# Reshaping a nanobody against Arabidopsis RRP4

The starting design was a 122-residue nanobody with no well-defined position on its target, the exosome complex component RRP4 homolog from Arabidopsis thaliana. Every judgment about binding here came from a predicted interface, and the structures too were computed rather than measured.

Target sequence: MVMRKLQLPLSQTQKVRFERAIERLQSLSSSANSDASVIVTDSIPVNHDDAFLKGHGTSEVDGELLATVCGVVERVDKLVYVRTLRARYKPEVGDIVVGRVIEVAQKRWRVELNFNQDGVLMLSSMNMPDGIQRRRTSVDELNMRNIFVEHDVVCAEVRNFQHDGSLQLQARSQKYGKLEKGQLLKVDPYLVKRSKHHFHYVESLGIDLIIGCNGFIWVGEHVEVRDPMAIDDQKDEEMISSSSTGKEQSHIPLETRQTICRIGNAIRVLSNLGFTVTLEVIMETVNLSNSKNIDIHDMLGSEFHVVVAENEAERRRTKRKK

Starting nanobody: QVQLVESGGGLVQAGGSLRLSCAASGRTFSLYGMAWFRRAPGKEREFVAAITWSGDSTFYTDSVKGRFTISRDHAKNTVSLQMNSLRPEDTAVYYCAAQSYWLFDYSEYDYWGQGTRVTVSA

Predicted complex (target, then binder):
């Protein structure tokens, strides 16, 4: 488990703006849940004579600051928030996950998923390009590094639990497998909701977004799902580069790389603020950075964090009033 | 905008060592894959080494493998190139470069430093 501290150097003006945004968010949340026993928390001791900022997982009720989630109270300067106790992924069968290969073993890969044990992807649990007719041979077992190597990012599905507690993964669909030409982001799993759709294609930007149930998120250049019947071995566009030693890397246009980075930074900001990470909120955050003329490099700065918190408060207010 | 400033170049005898440093002036160094390139007199700029934005992967051109080590320090916003067992062929101006997606062998790096000269005497 990893304890996270919010380490934002805020100016006095930024602190006031941030507090106002957080207070509005909590007010809107409390009103939305006032008829249910949603506030089920311990009182959080604060000195009401001193200014403090109410952060994620806190709500003020009848002059008392209460935790709205189960976790550890953290105090950064005047900001008080609750960091959840469950920083590690709690798997369920059928979950879509994103992970990083940490070991190529005999007939299997070990995959890091932010779980207390690694995921295991067996060679037999993959849907090879030939599908039903498997061409597995002893050569396939010897050539596992041609499929995945250490540090590769992969997308897979949780199949079941082994009796030693490890996760058995499967990649039996064309949508699973190696992820290239992008970034892997890691957020706390509580920020991701299990949903009907974890694979997103942002057509206007040419970007794939995979939101893993384990809090690992992939942002990359769109890859067309390969149809085995399609003719894809035409080599007219191939360079005459003869090197097979790994110098044949694909080129990603600069604009696409910048977009991937901007989306990645939006996710990082949302994670730092403790907001649920969804396609809608991610893209709104990206659009906000553009409308405020905030350069990619400045997105992780204190001002943009405040701007995002303010925007989320307004977004929830508008959504609720409809 | 990122500004990159290299340091640590100089004159060294063959077999010696130098450590190059690249300081990034910007708010979020952690956004960028970083690389070192070099340009020898009369030659085109060539890739030397790269490190991913997270620091979890490094890449080297064949002629420097085992002699050069790239590393990064997120707290100090720096990338370093430790150059050991230097050869006269390593004489060049060394440039630090940055991009949001790591790729080697590219003119696709978005930001470049001014360069620092390394001279290796026989």
């Amino acid at each position: 488990m990893v304890m996270r501290k919010l380490q934002l150097p805020l100016s006095q003006t930024q602190k006031v703006r941030f507090e106002r945004a957080i207070e509005r968010l909590q007010s809107l949340s409390s009103s939305a849940n006032s008829d249910a026993s949603v506030i089920v928390t311990d009182s959080i001791p604060v000195n009401h004579d001193d200014a403090f900022l109410k952060g994620h997982g806190t709500s003020e009720v009848d002059g008392e600051l209460l935790a709205t989630v189960c976790g550890v109270v953290e105090r950064v300067d005047k900001l008080v928030y609750v960091r959840t106790l469950r920083a590690r992924y709690k798997p369920e069968v059928g979950d879509i996950v994103v992970g990083r290969v940490i070991e190529v073993a005999q007939k299997r890969w070990r995959v890091e998923l932010n779980f207390n044990q690694d995921g295991v992807l067996m060679l037999s649990s993959m849907n090879m390009p030939d599908g039903i007719q498997r061409r597995r041979t002893s050569v396939d077992e010897l050539n596992m590094r041609n499929i995945f190597v250490e540090h590769d990012v992969v997308c897979a599905e949780v199949r079941n639990f082994q009796h030693d507690g490890s996760l058995q993964l499967q990649a039996r669909s064309q949508k699973y497998g190696k992820l290239e030409k992008g970034q892997l982001l890691k957020v706390d799993p509580y920020l991701v909701k299990r949903s009907k759709h974890h694979f997103h294609y942002v057509e206007s930007l040419g970007i794939d977004l995979i939101i893993g149930c384990n809090g690992f998120i992939w942002v990359g250049e769109h890859v067309e799902v390969r149809d085995p019947m399609a003719i894809d071995d035409q080599k007219d566009e191939e360079m005459i580069s003869s090197s097979s030693t790994g110098k044949e890397q694909s080129h990603i246009p600069l604009e696409t790389r910048q977009t991937i980075c901007r989306i990645g930074n939006a996710i990082r900001v949302l994670s730092n603020l403790g907001f649920t990470v969804t396609l809608e909120v991610i893209m709104e955050t990206v659009n906000l950075s553009n409308s405020k003329n905030i350069d990619i490099h400045d997105m992780l700065g204190s001002e943009f964090h405040v701007v995002v918190a303010e925007n989320e408060a307004e977004r929830r207010r508008t959504k609720r009033k409809k | 905008q990122v500004q990159l400033v290299e340091s640590g170049g100089g004159l060294v005898q063959a077999g010696g060592s130098l450590r190059l440093s690249c300081a990034a002036s910007g708010r979020t160094f952690s956004l960028y894959g970083m690389a070192w390139f070099r340009r020898a007199p009369g030659k085109e700029r060539e890739f030397v080494a790269a490190i991913t934005w997270s620091g979890d992967s490094t890449f080297y051109t064949d002629s420097v493998k085992g002699r050069f080590t790239i590393s990064r320090d997120h707290a100090k916003n720096t990338v370093s190139l430790q150059m050991n067992s230097l050869r006269p062929e390593d004489t060049a101006v060394y440039y630090c470069a940055a991009q949001s997606y790591w790729l080697f062998d590219y003119s696709e790096y978005d930001y470049w430093g001014q360069g620092t000269r390394v001279t290796v005497s026989a």

Numbering runs sequentially along each chain, with no antibody scheme. Each candidate was built on the best design so far, called the baseline, and compared with it.

## Candidate 1: L31Y and D105T

Leu31 in CDR1 became tyrosine and Asp105 in CDR3 became threonine; neither had a definable partner beforehand. Predicted binding was far stronger, and this became the baseline.

Tyr31 hydrogen-bonded to the target's Asn265 and rested against its Ile296 and His297, all in helices, while Thr105 bonded to the backbone of target Lys181. A ring with a polar tip plausibly suited that mixed helical surface, though either change could have driven the gain.

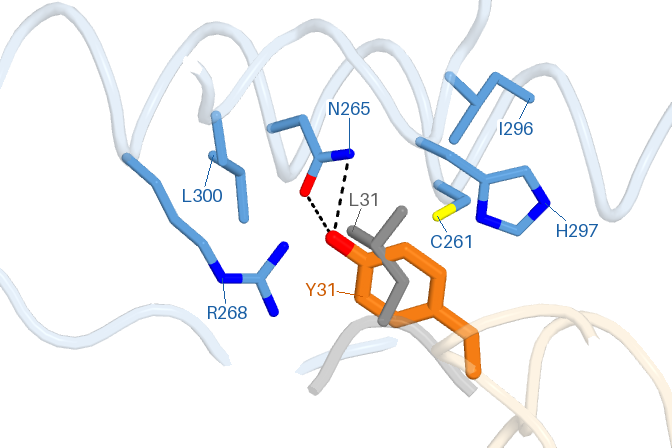
L31Y near target Asn265, Ile296 and His297, with the old side chain gray, the new one orange and target residues blue. In every panel, a dashed line is a polar contact in that particular model; the text counts only contacts that most of the models share.

## Candidate 2: T105D and S107D

Two CDR3 residues became aspartate: Thr105, bonded to target Lys181, and Ser107, which had no regular partner. The prediction hardly moved, so the baseline stayed.

Asp105 sat near the like-charged target Glu180, and Asp107 only grazed target Ser250. The binder's Ser100 lost its bond to target Arg257, while its Tyr101 gained one to target Gln258, perhaps compensating.

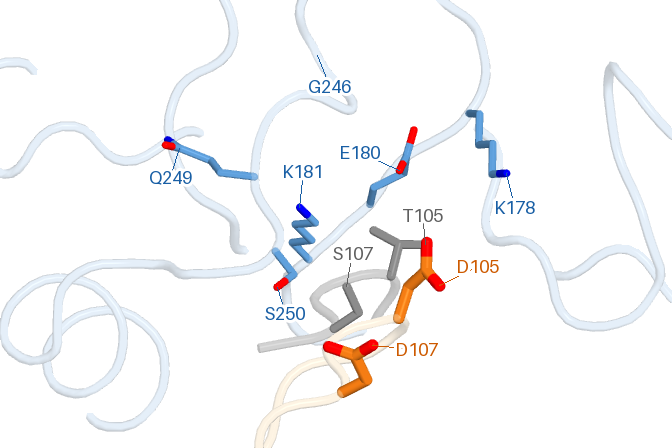
T105D and S107D with target Glu180, Lys181 and Ser250.

## Candidate 3: S100E

Glutamate replaced CDR3's Ser100, whose backbone hydrogen-bonded to target Arg257. The candidate came out slightly ahead in the prediction and was kept.

Glu100 made the same backbone bond, so the contacts did not explain the gain. A negative charge near the arginine may have helped a little.

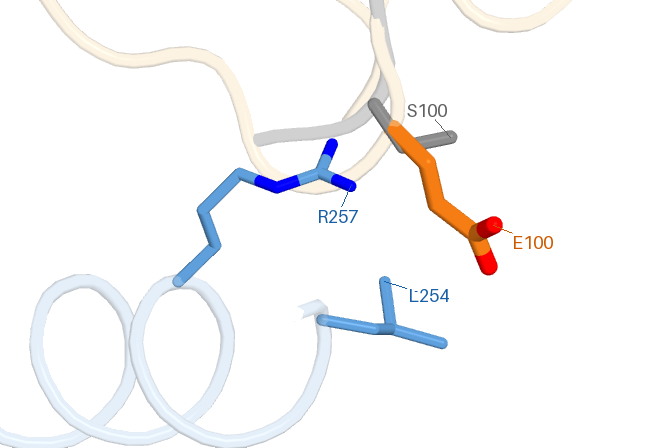
S100E beside target Leu254 and Arg257.

## Candidate 4: E100S and T105S

Serine replaced both Glu100 and Thr105, the CDR3 residues bonded to target Arg257 and Lys181 respectively. Predicted binding was probably weaker, and neither change was retained.

Ser100 preserved the backbone bond, but Ser105 leaned on target Glu180 in place of bonding to Lys181. The binder's Arg27 also lost its salt bridge to target Asp295. Either loss might have mattered.

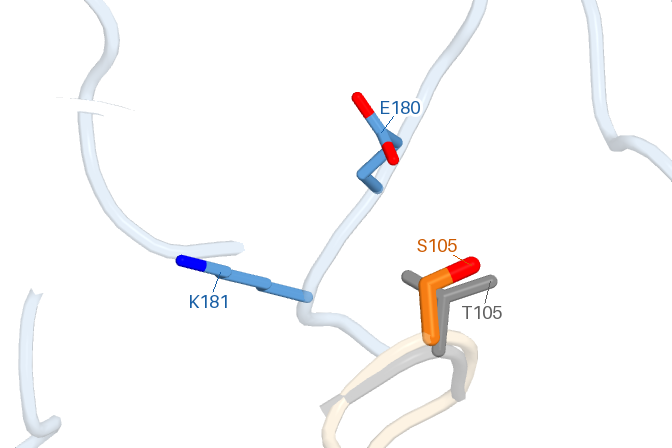
T105S beside target Glu180 and Lys181.

## Candidate 5: E100S and T105G

The same two residues, with the same bonds, now became serine and glycine. Predicted binding was essentially unchanged, and the baseline held.

Ser100 still bonded to target Arg257, while Gly105 merely brushed target Glu180 and Lys181. A hydrogen bond appeared between binder Ser57 and target Arg100, and another vanished between binder Trp102 and target Gln183. The threonine's bond therefore seemed dispensable.

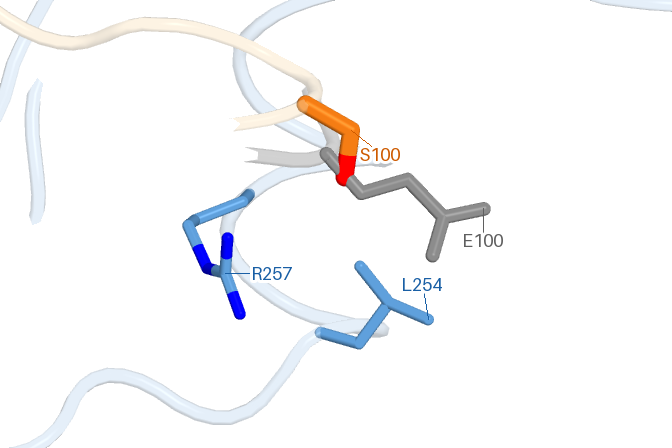
E100S next to target Leu254 and Arg257.

## Candidate 6: E100P, F104E and T105D

In CDR3, Glu100 became proline, Phe104 glutamate and Thr105 aspartate. Glu100 and Thr105 had held target Arg257 and Lys181. Phe104 had lain against target Asp152, Val153 and Trp218, pairing its backbone with the strand at Lys181 and Gly182. The modelled interface deteriorated sharply, and the candidate was dropped.

The nanobody no longer had a reliable placement. Two new acids near target Glu180 might have been repelled, but this candidate alone could not assign blame.

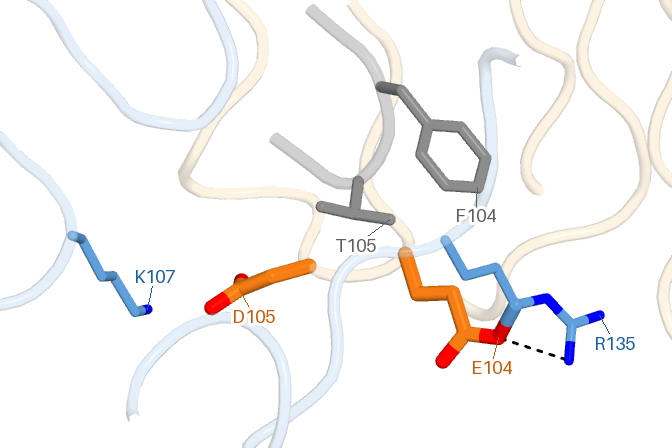
F104E and T105D with target Lys107 and Arg135, the old binder overlaid on the new pose.

## Candidate 7: R27F, E100S and T105D

Phenylalanine replaced CDR1's Arg27, which had formed salt bridges with target Asp295 and Asp298. Glu100 and Thr105, the partners of target Arg257 and Lys181, reverted to serine and aspartate. Together these changes were predicted to impair binding severely and were discarded.

No trustworthy pose remained. Removing the salt bridges while restoring an acid at position 105 may have been too costly.

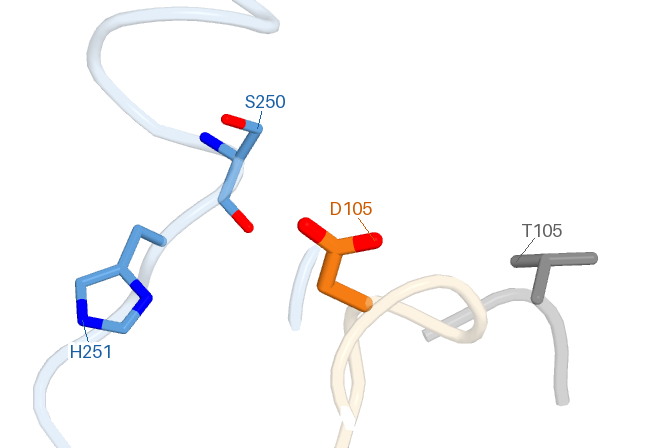
T105D with target Ser250 and His251, the old binder overlaid on the new pose.

## Candidate 8: E100P and F104E

Proline replaced Glu100, beside target Arg257, and glutamate replaced Phe104, against target Val153 and Trp218. The modelled interface improved slightly, giving a new baseline.

Pro100 kept the backbone bond to Arg257. Glu104 retained the strand pairing and Trp218 contact and added a salt bridge to target Arg100, perhaps offsetting contacts lost between binder Trp53 and target Arg268, and binder Glu108 and target His251. Candidate 6 differed only by Asp105, which implicated that aspartate in this setting.

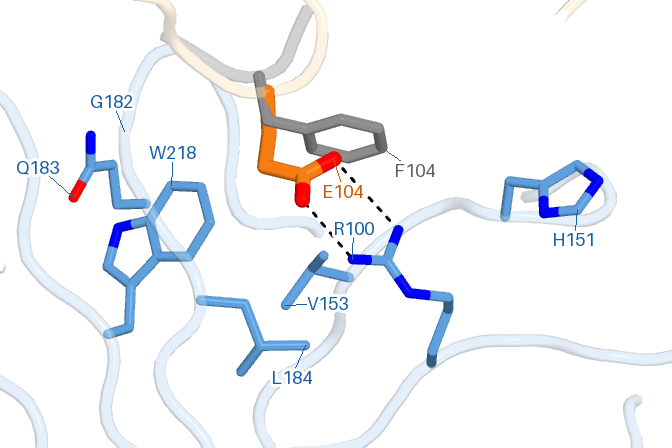
F104E among target Arg100, Val153, Gly182 and Trp218.

## Candidate 9: W102T

CDR3's Trp102, hydrogen-bonded through its backbone to target Gln183, became threonine. This was predicted to weaken binding and was set aside.

The bond survived, but binder Glu104 lost its hold on target Lys181 and Trp218, and binder Tyr31 left target Ile296. CDR2 gained contacts with target Asn265 and Arg268. The tryptophan may have supported the loop's shape, with its removal shifting the nanobody.

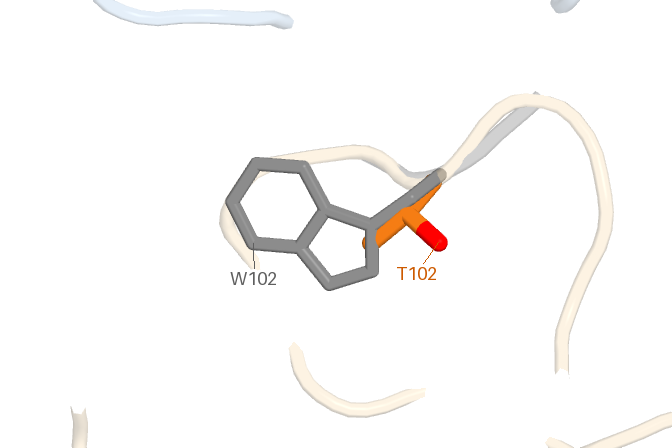
W102T, with no target residue near enough to draw.

## Candidate 10: S57H

Histidine replaced Ser57, a CDR2 residue without a consistent partner. The candidate finished about level in the prediction, leaving the baseline in place.

His57 just reached target His151, apparently adding little. Elsewhere, binder Tyr31 and Tyr101 slipped off target Ile296, and Pro100 lost its bond to target Arg257.

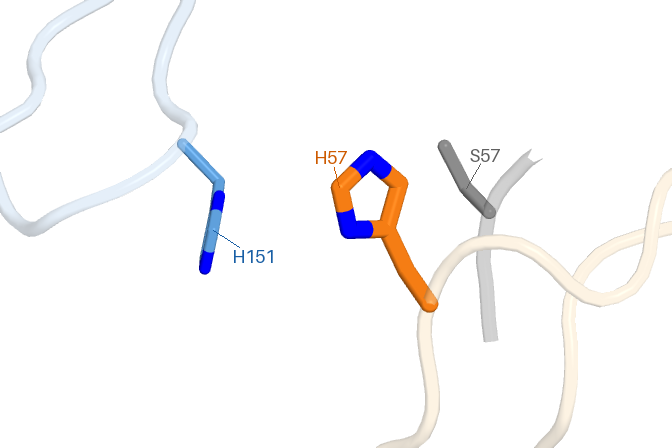
S57H beside target His151.

## Candidate 11: F59Y and E104F

CDR2's Phe59, which made no lasting contact, became tyrosine. Glu104, salt-bridged to target Arg100 and paired with the target strand, returned to phenylalanine. The pair came out far behind in the prediction and was rejected.

The nanobody's position became uncertain. Losing the link to Arg100 was a possible cause, though earlier baselines had managed with Phe104.

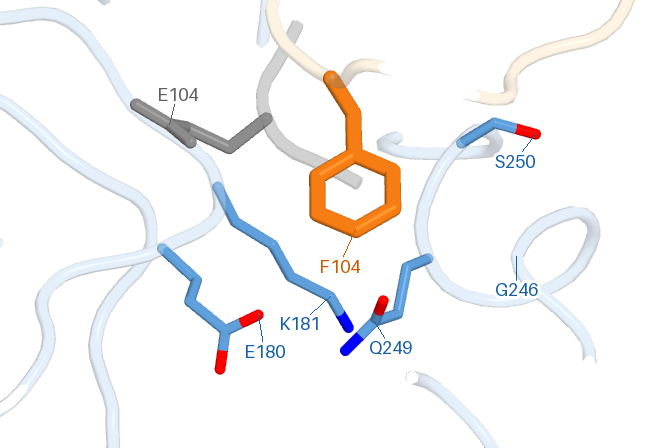
E104F with target Glu180, Lys181 and Gln249, the old binder overlaid on the new pose.

## Candidate 12: S57Y, F59Y and T105G

Tyrosines replaced Ser57 and Phe59, both unengaged in CDR2, and glycine replaced Thr105, bonded to target Lys181. Predicted binding was much stronger, and all three changes carried forward.

Tyr57 lay against target Arg100 and hydrogen-bonded to it, and both tyrosines pressed on target His151. Gly105 scarcely touched the target. The rings probably helped by extending the interface onto this patch, although no change was tested alone.

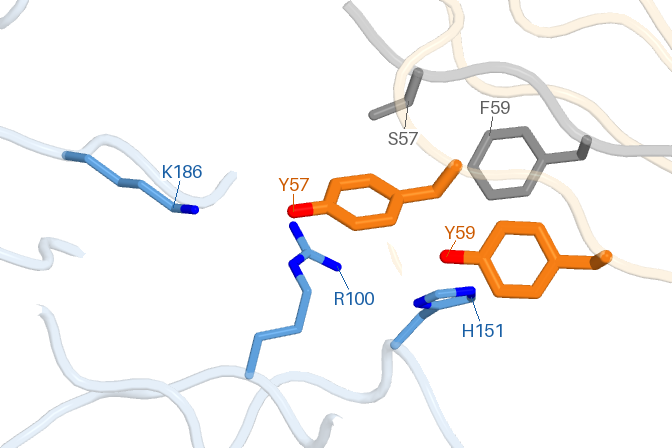
S57Y and F59Y with target Arg100, His151 and Lys186.

## Candidate 13: T52D, W53D, Y57E, E104F and Y111S

In CDR2, Thr52 and Trp53 became aspartates and Tyr57 glutamate; in CDR3, Glu104 became phenylalanine and Tyr111 serine. Trp53 had touched target Arg268, Tyr57 and Glu104 had shared target Arg100, and the other two lacked stable partners. The set was predicted to improve binding and became the baseline.

Glu57 now made the salt bridge to Arg100, while Phe104 kept the strand pairing and sat against target Val153 and Trp218. Asp52, Asp53 and Ser111 made no persistent contacts, and Tyr59 left target His151. Plausibly, a nonpolar ring suited position 104 once CDR2 engaged the arginine.

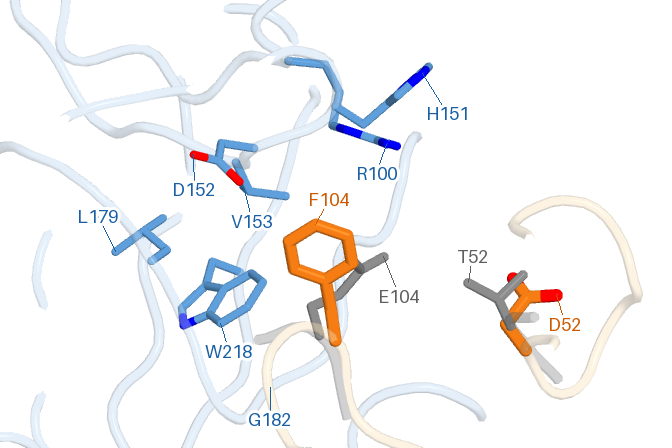
E104F and T52D with target Arg100, Val153 and Trp218.

## Candidate 14: D52S and E57H

In CDR2, the unengaged Asp52 became serine, and Glu57, paired with target Arg100, became histidine. The modelled interface deteriorated, so the baseline stood.

Ser52 found no partner, and His57 touched Arg100 without a salt bridge. That loss likely outweighed new contacts from binder Tyr59 and Glu108 to target His151 and His251, though the serine may have contributed.

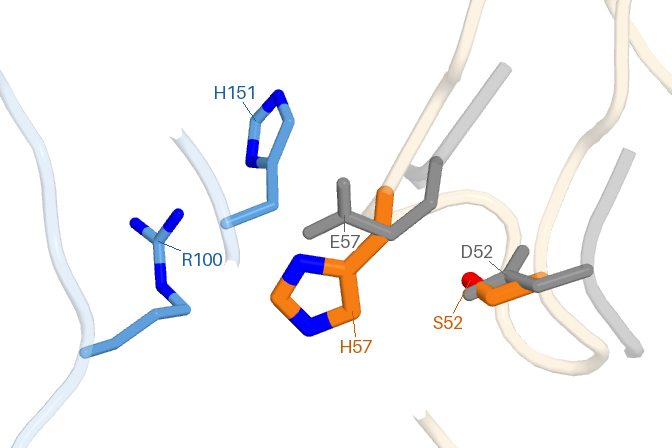
E57H and D52S with target Arg100 and His151.

## Candidate 15: E57Y and Y109W

Tyrosine replaced Glu57, the charged partner of target Arg100, and tryptophan replaced CDR3's Tyr109, which had no regular contact. The changes were predicted to strengthen binding slightly and were kept.

Tyr57 hydrogen-bonded to target Arg100 and Lys186 and rested on Arg100 and His151. Binder Tyr59 regained His151, although framework Lys65 came near the like-charged target Arg145. Since Trp109 stayed unengaged, Tyr57 seemed the likelier contributor, but it was not isolated.

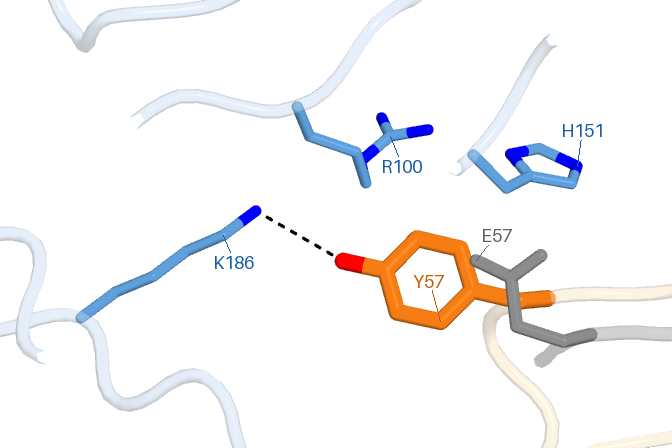
E57Y among target Arg100, His151 and Lys186.

## The final design

Candidate 15 was the best overall, far ahead of the start in the prediction. It carried L31Y, T52D, W53D, S57Y, F59Y, S100P, D105G, Y109W and Y111S.

Final sequence: QVQLVESGGGLVQAGGSLRLSCAASGRTFSYYGMAWFRRAPGKEREFVAAIDDSGDYTYYTDSVKGRFTISRDHAKNTVSLQMNSLRPEDTAVYYCAAQPYWLFGYSEWDSWGQGTRVTVSA

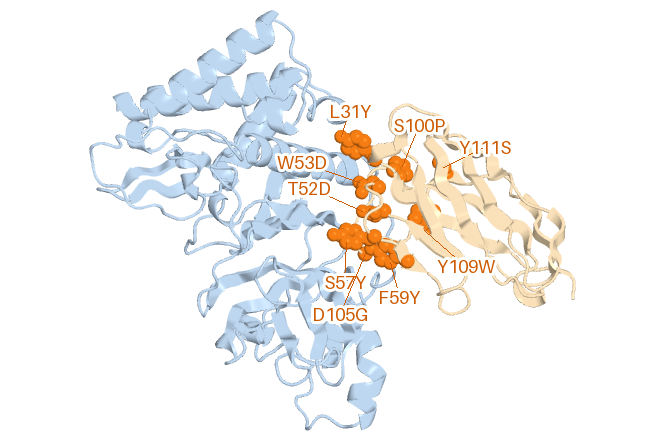
The final complex, with the target pale blue, the binder pale orange and side chains that differ from the start as orange spheres.

## What RRP4 wants from a binder

The predictions favored tyrosines on two patches: binder position 31 against target Asn265, Ile296 and His297, and positions 57 and 59 around target Arg100 and His151. Glutamate also served at 57, whereas histidine showed no benefit.

CDR3 supplied the core. Its Tyr101, Leu103 and Tyr106 surrounded target Arg257, and its Asp110 formed a salt bridge there, though none was varied. Binder position 100 bonded through its backbone, accepting serine, glutamate or proline. Position 104 paired with the target strand as either glutamate, reaching Arg100, or phenylalanine, covering Val153 and Trp218.

The predictions also favored keeping the binder's Trp102 and placing threonine or glycine at 105. They argued for caution with aspartate at 105, near target Glu180, which was tolerated in only one combination, and against giving up a salt bridge to target Arg100 without a hydrogen bond to replace it.